Shaping a minibinder against an Aha1-like domain

The target is an Activator of Hsp90 ATPase homologue 1/2-like C-terminal domain-containing protein, with this sequence: MTAAASIMPEPVRKSITVEAPVERAFEVFTSEFGTWWPATHSIGSSPLKNAVFEPRTGGRWYEIGEDGSECEWGEVLAWEKPTRLVLAWRIGVDWRYDPNLLTEVEVRFIQVGESSTRVELEHRLLENMGDKATAARETFSSPGGWPGLLAAYANKVKAA

The starting design is a 77-residue minibinder: MKNSDFSKVERYAKSNDIKKLLRLFKRMDKFPFWFYDILMSIVGEYYPKDSPEYKELFKLYKKNKKEAEKKLKKASQ

The two are predicted to dock like this:
Amino acid sequence: MTAAASIMPEPVRKSITVEAPVERAFEVFTSEFGTWWPATHSIGSSPLKNAVFEPRTGGRWYEIGEDGSECEWGEVLAWEKPTRLVLAWRIGVDWRYDPNLLTEVEVRFIQVGESSTRVELEHRLLENMGDKATAARETFSSPGGWPGLLAAYANKVKAA
Amino acid sequence: MKNSDFSKVERYAKSNDIKKLLRLFKRMDKFPFWFYDILMSIVGEYYPKDSPEYKELFKLYKKNKKEAEKKLKKASQ
């Protein structure tokens, strides 16, 4: 796939504060990822059963369908437990996995109180998505994009 | 919500098959949320914003997007 021209949309930057110490905030975001990721945001062809990070740099980031099929989303670029996670999101605007497409989702976890952690997310390199990069950015930044996903995560942290 | 259904949107827009586009947009909740805005952007390349076709597709898109955002909010409770 060849992009006609690069468009430089600003990164999506969102932050929330969650009711947990940093170790728990990281654990819920990562090892409990599949418990808060919604089916509306599943990409695979089978109904969503789970979504996972393999817990290491170079690990996979993918979903598992009820039929056992796997749908790759990308991989873990940095696993710096409990303060930093960087992911490659390699799903193009046609929602197909493209190993040559790189966008990055960085998540930082900053403890700001005994049971309070600030979580900062940045989704960048969106220009790599080509001529629909601006539309993709609108989705990622919209209430149903990262803000809504972070809210679901925050509620999972609170319910735990 | 199949990749084959995604490629149909551009094909139907190019061929001006509004009946099939409306059918797909009525089932937009079968596509991943990530692609709602992208699908609408694709049809916008073929239909002017003031056309009856665009307005009807846009209404369906807005309805489906609101429903998906509502489901996300509800699931987080």

The site on the target combines hydrophobic residues such as W37, I43, W89, V93, W95 and F140 with polar ones such as H41, K132 and T139, and continues along a helix bearing A152 and N155. The binder meets it with its first, third and fourth helices and the loop before the third. All structures and effects on binding here are computed, not measured. We compare each mutant with the running best, initially the starting design, and every replacement is in the binder.

We begin with K2→Y/N3→D/F33→N, and predicted affinity falls sharply. Originally, N3 lies against target W95 and R96, while F33 makes a backbone hydrogen bond with target T40 and rests on H41, T139 and G144. Losing that ring may be costly, but the mutant has no reliable pose, and the replacements cannot be judged separately.

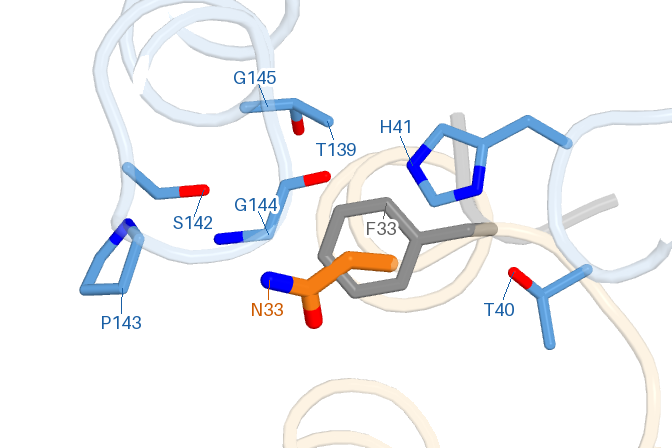
F33→N laid onto the earlier pose, with the old side chain gray, the new one orange, and target residues including T40, H41 and T139 blue. These views use one predicted model apiece and draw its polar contacts as dashes; the text counts only contacts that most of the models share.

With F35→M/S41→D/L72→M, predicted affinity falls. D41 trades serine's hydrogen bond to target K132 for a salt bridge, and M72 adds contacts with target H41 and L149. However, M35 keeps only target W95, where phenylalanine also reached I91 and V93, and binder F31 leaves W95. The thinner hydrophobic packing may outweigh the gains.

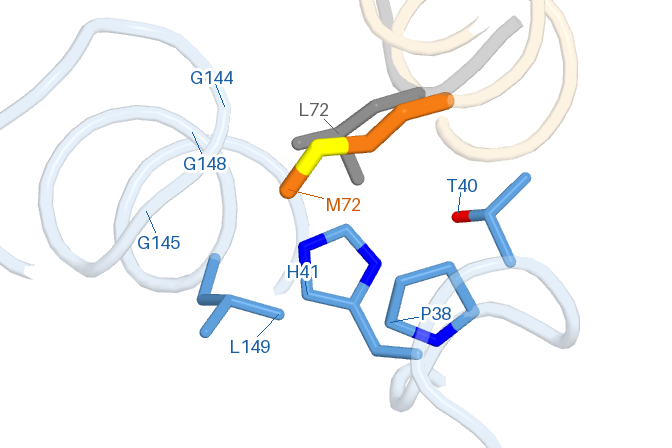
L72→M among target P38, H41, G144, G148 and L149.

For S41→F alone, predicted affinity falls steeply. A small side chain that hydrogen-bonds to target K132 becomes a bulky ring that cannot. Crowding is a plausible cause, though there is no trustworthy pose to confirm it.

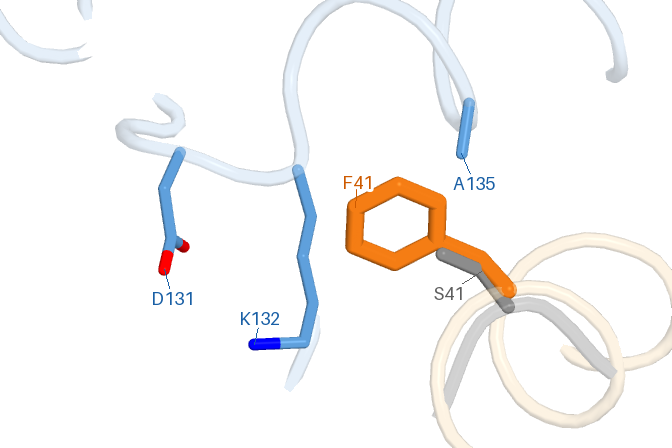
S41→F beside target D131, K132 and A135.

F6→L/F33→W/E45→V brings a large fall in predicted affinity, and the pose becomes uncertain. This mutant removes the ring lying on target V93, D94 and W95, enlarges the one by target H41, and gives up a salt bridge to target K132. Any of these could be responsible.

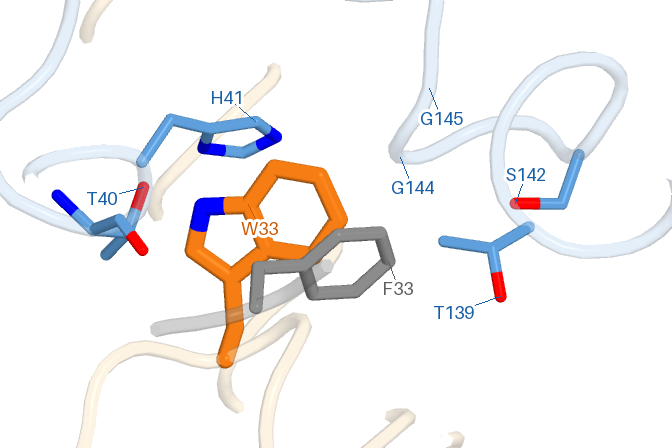
F33→W laid onto the earlier pose, near target T40, H41 and T139.

Next is E45→W by itself, and predicted affinity falls a long way. Glutamate in the third helix pairs with target K132, whereas tryptophan offers bulk and no charge. The lost pairing probably matters, but without a dependable pose we cannot separate it from the effect of size.

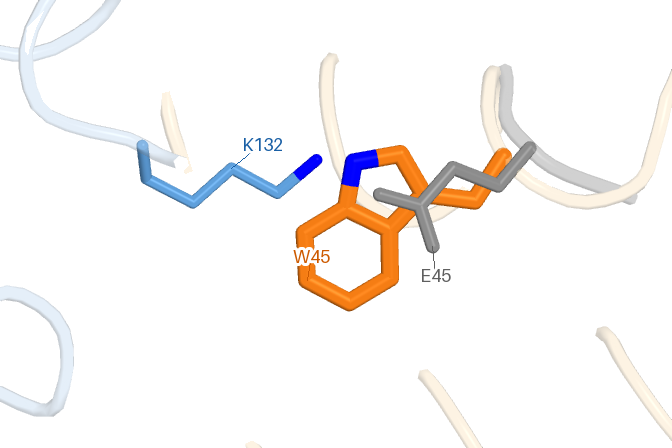
E45→W laid onto the earlier pose, beside target K132.

M1→S leaves predicted affinity about the same. Neither side chain holds a steady contact with the target, and binder N3 slips off target R96 at no evident cost. We keep methionine.

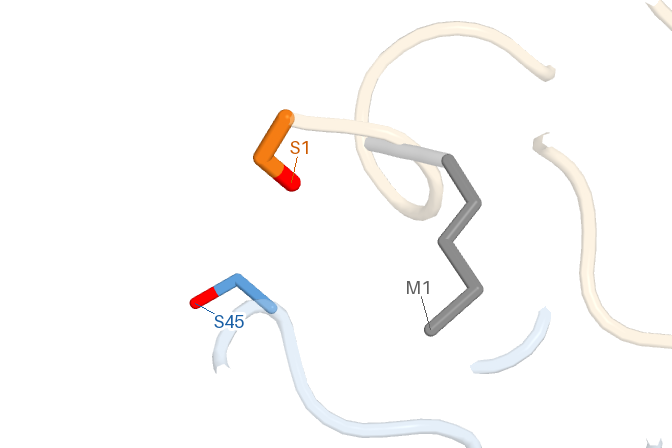
M1→S near target S45, with the old binder laid onto the new pose.

When we try K2→L/F31→M/S41→D, predicted affinity falls heavily. In the running best, K2 only brushes target S45 and W95, F31 leans on W95, and S41 bonds to target K132. The mutant cannot be placed with confidence, so the cause stays open.

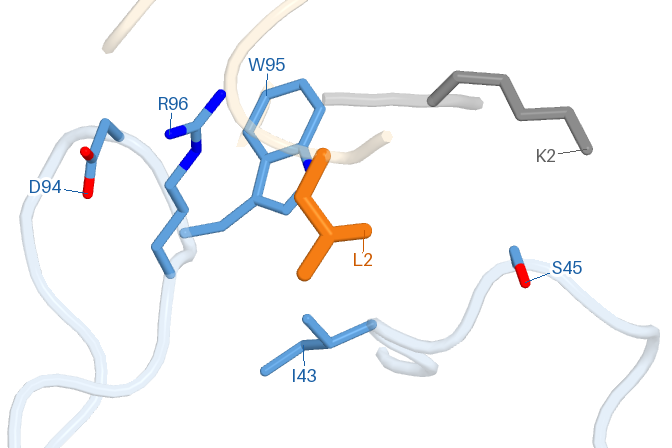
K2→L laid onto the earlier pose, near target I43, S45 and W95.

With F31→L, predicted affinity holds roughly level. Leucine gives up the contact with target W95 and just grazes T40, so that contact appears dispensable for this loop residue. The running best retains phenylalanine.

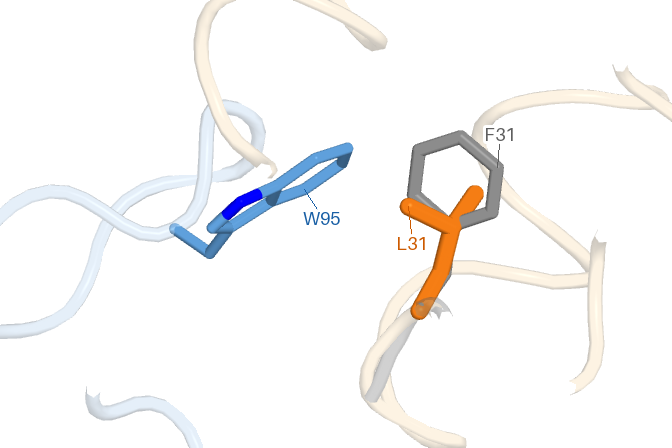
F31→L beside target W95.

S76→H also leaves predicted affinity essentially unchanged. Near the end of the fourth helix, histidine preserves the packing on target A152 and the backbone hydrogen bond to N155, but loses serine's side-chain bond to N155. That bond seems to add little, and the replacement is not kept.

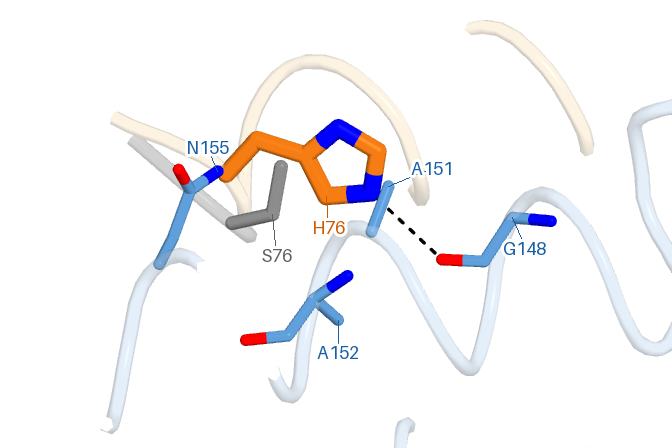
S76→H beside target A151, A152 and N155.

For N3→F/P32→Q/S41→P, predicted affinity falls markedly, with no convincing pose. Binder P32 normally nestles against target S42, I43 and W95. Glutamine there could loosen the loop, while proline at 41 could distort the third helix. The ring at position 3 may contribute too.

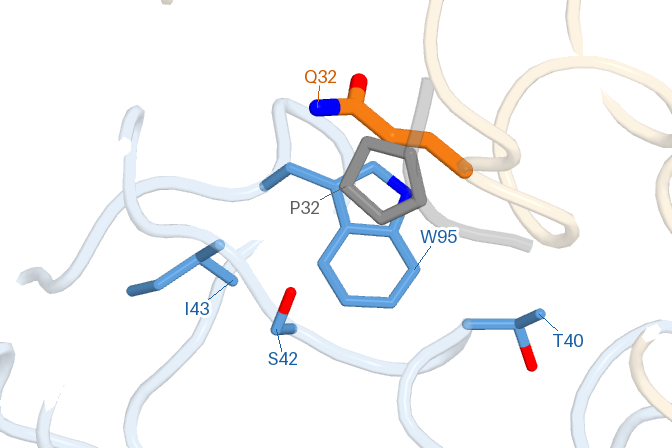
P32→Q near target S42, I43 and W95.

Now F31→S, where predicted affinity falls sharply and the pose is unresolved. Losing contact with target W95 is an insufficient explanation, since leucine lost it harmlessly. Perhaps a sizeable hydrophobic residue supports the binder's own loop, and serine is too small and polar.

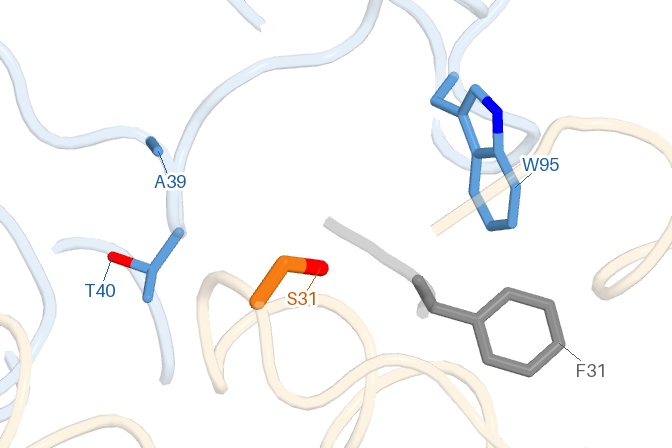
F31→S laid onto the earlier pose, near target A39, T40 and W95.

N3→R/F6→Y/F35→Q produces a steep fall in predicted affinity. All three positions border target W95, and glutamine puts a polar amide where F35 also meets target I91 and V93. That looks a poor match, but we have neither a credible pose nor a way to apportion the loss.

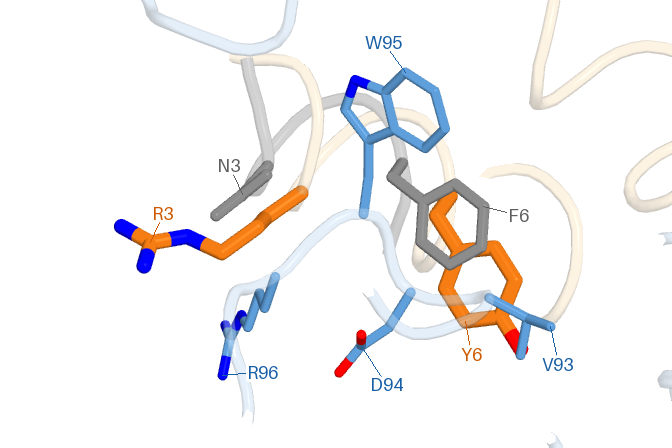
N3→R and F6→Y near target V93, D94, W95 and R96.

With F31→L/F35→N/S76→L, predicted affinity again falls greatly, and the placement is doubtful. Leucine at 31 was harmless alone. Suspicion therefore turns to the polar asparagine facing target I91, V93 and W95, although leucine at 76, by target N155, is not cleared.

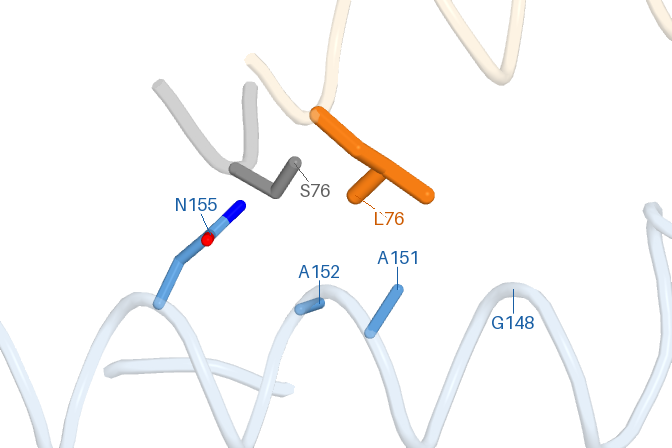
S76→L near target A151, A152 and N155.

We come to A75→L, and predicted affinity rises. Alanine had no steady target contact, but leucine reaches target P38, and its backbone hydrogen-bonds to N155. Binder S76 loses its own backbone bond to N155 and moves from target A152 to A151. The longer hydrophobic side chain probably fills unused space beside the proline ring. This mutant becomes the running best.

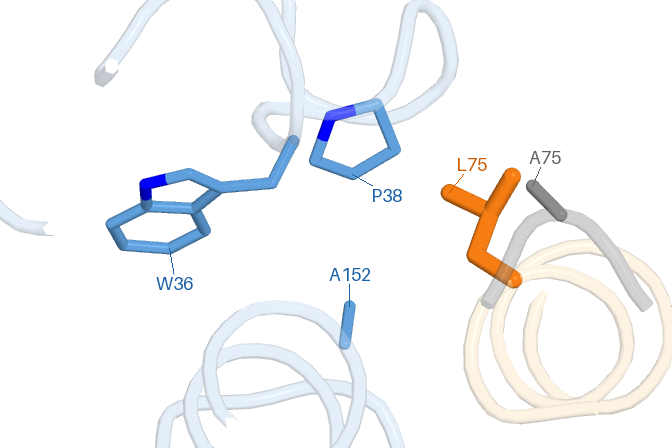
A75→L near target W36, P38 and A152.

On that background, N3→R makes predicted affinity rise. Asparagine here hydrogen-bonds to the backbone of target W95. Arginine keeps that bond and reaches the backbone of target I43 too, while leaving R96. Binder W34 also gains a bond to the backbone of target H41, though F35 loses touch with V93. Arginine's length and multiple donors seem suited to bridging the target's loops, and we carry it forward.

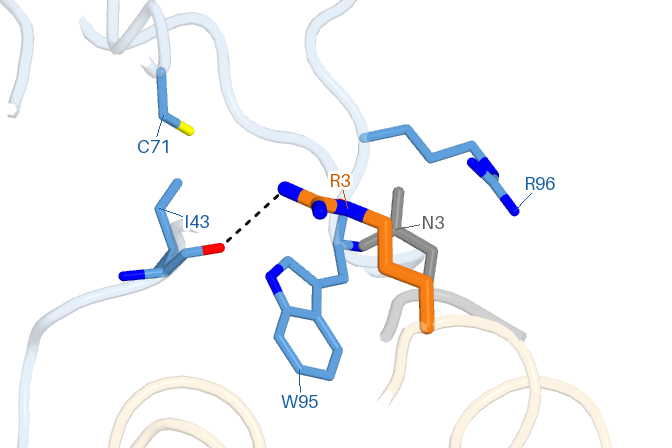
N3→R among target I43, C71, W95 and R96.

For W34→A/D37→P/S76→L, predicted affinity falls drastically and no firm pose emerges. Binder W34 sits among target W37, H41, W89, T139, F140 and L149, a space alanine cannot fill. Proline removes D37's hydrogen bonds to target T139 and may strain the helix, while leucine cannot replace S76's bond to the backbone of target A152. Their individual costs are unknown.

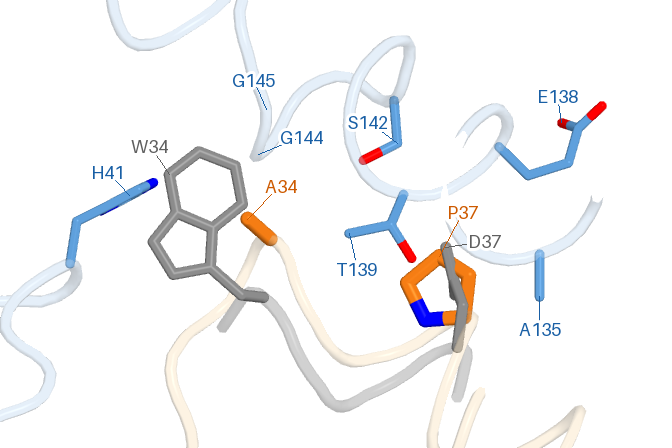
W34→A and D37→P near target H41, E138 and T139.

P32→Q/S41→Y/I42→T gives another large fall in predicted affinity. Glutamine abandons proline's contacts with target S42, I43 and W95, and binder F31 also leaves W95. Tyrosine lies on target K132 and A135 without serine's hydrogen bonds, and threonine settles against K132. The detached loop and the bulk at 41 are both plausible causes.

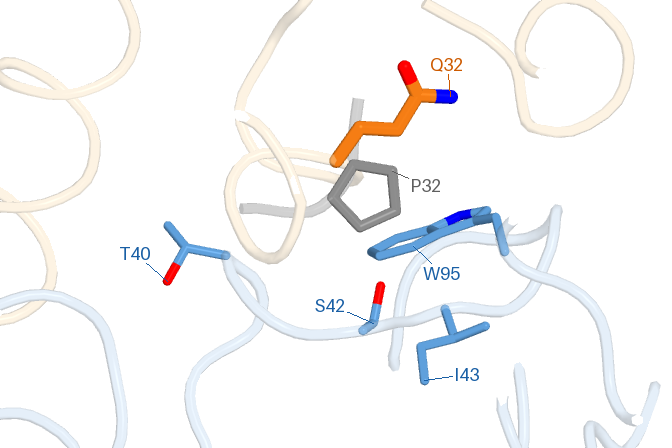
P32→Q near target T40, S42, I43 and W95.

With F6→Y/S41→A/N64→A, predicted affinity rises. Tyrosine keeps the ring's packing on target V93, D94 and W95 and adds a hydrogen bond to the V93 backbone. Alanine at 41 still touches target K132 without bonding to it, suggesting that smallness matters more there than the hydroxyl. Position 64 makes no steady target contact before or after. Binder F35, I38 and K71 gain contacts with target I43, K132 and T40, respectively. The credit belongs to the set, and all three enter the running best. With R3 and Y6 now both accommodated, F35→Q looks the likelier problem in their earlier combination, although the background differs.

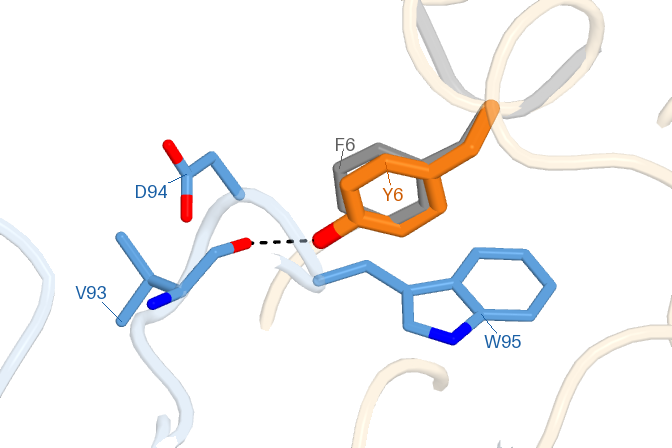
F6→Y beside target V93, D94 and W95.

M1→S/K2→F/W34→A makes predicted affinity fall sharply. The first two positions, which only skimmed target W95, become more engaged: S1 bonds to the backbone of target G44, and F2 lies on H41 and W95. But A34 holds none of tryptophan's contacts, the pose shifts, binder Y6 loses its bond to target V93, and binder R3 approaches the like charge of target R96. New contacts at the terminus apparently cannot compensate for the missing tryptophan.

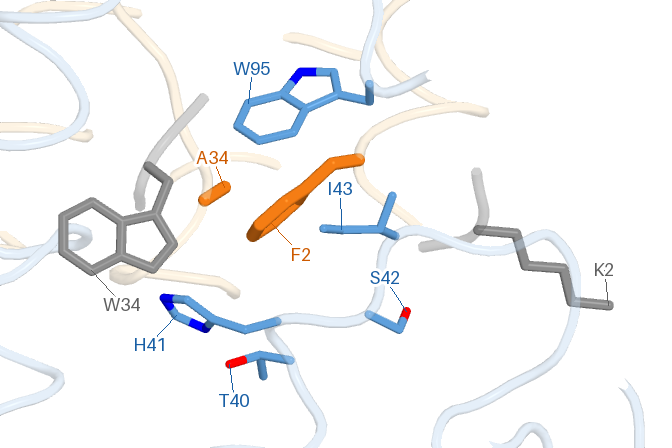
W34→A and K2→F near target H41, S42 and W95, with the old binder laid onto the new pose.

The best design overall carries N3→R/F6→Y/S41→A/N64→A/A75→L. Its predicted affinity is far above that of the start, and its interface is modelled with confidence.

Its sequence is: MKRSDYSKVERYAKSNDIKKLLRLFKRMDKFPFWFYDILMAIVGEYYPKDSPEYKELFKLYKKAKKEAEKKLKKLSQ

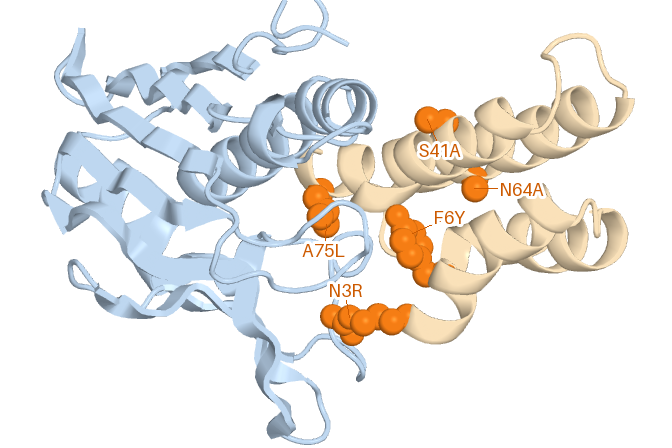
The final complex, with the target pale blue, the binder pale orange, and side chains that differ from the start as orange spheres.

For this target, the predictions favor a hydrophobic center on the binder's P32, F33, W34 and F35, with W34 among the target's aromatic residues and F35 against its I43, I91 and W95. Every mutant that alters this stretch fares worse, though each carries other replacements too. Next to it, binder position 31 seems to need a sizeable hydrophobic side chain, with phenylalanine or leucine serving.

Around that center, the predictions favor hydrogen bonds to the target's backbone, from arginine at binder position 3 and tyrosine at 6, along with D37 against target T139. Facing target K132, they favor a small residue at 41 and glutamate at 45. In the binder's fourth helix, they favor leucine at 75 joining L72 on target P38, while 76 accepts serine or histidine. The changes to avoid are aromatic bulk at 41 or 45 and serine at 31, and probably also polar side chains at 35, loss of proline at 32, and shrinking W34.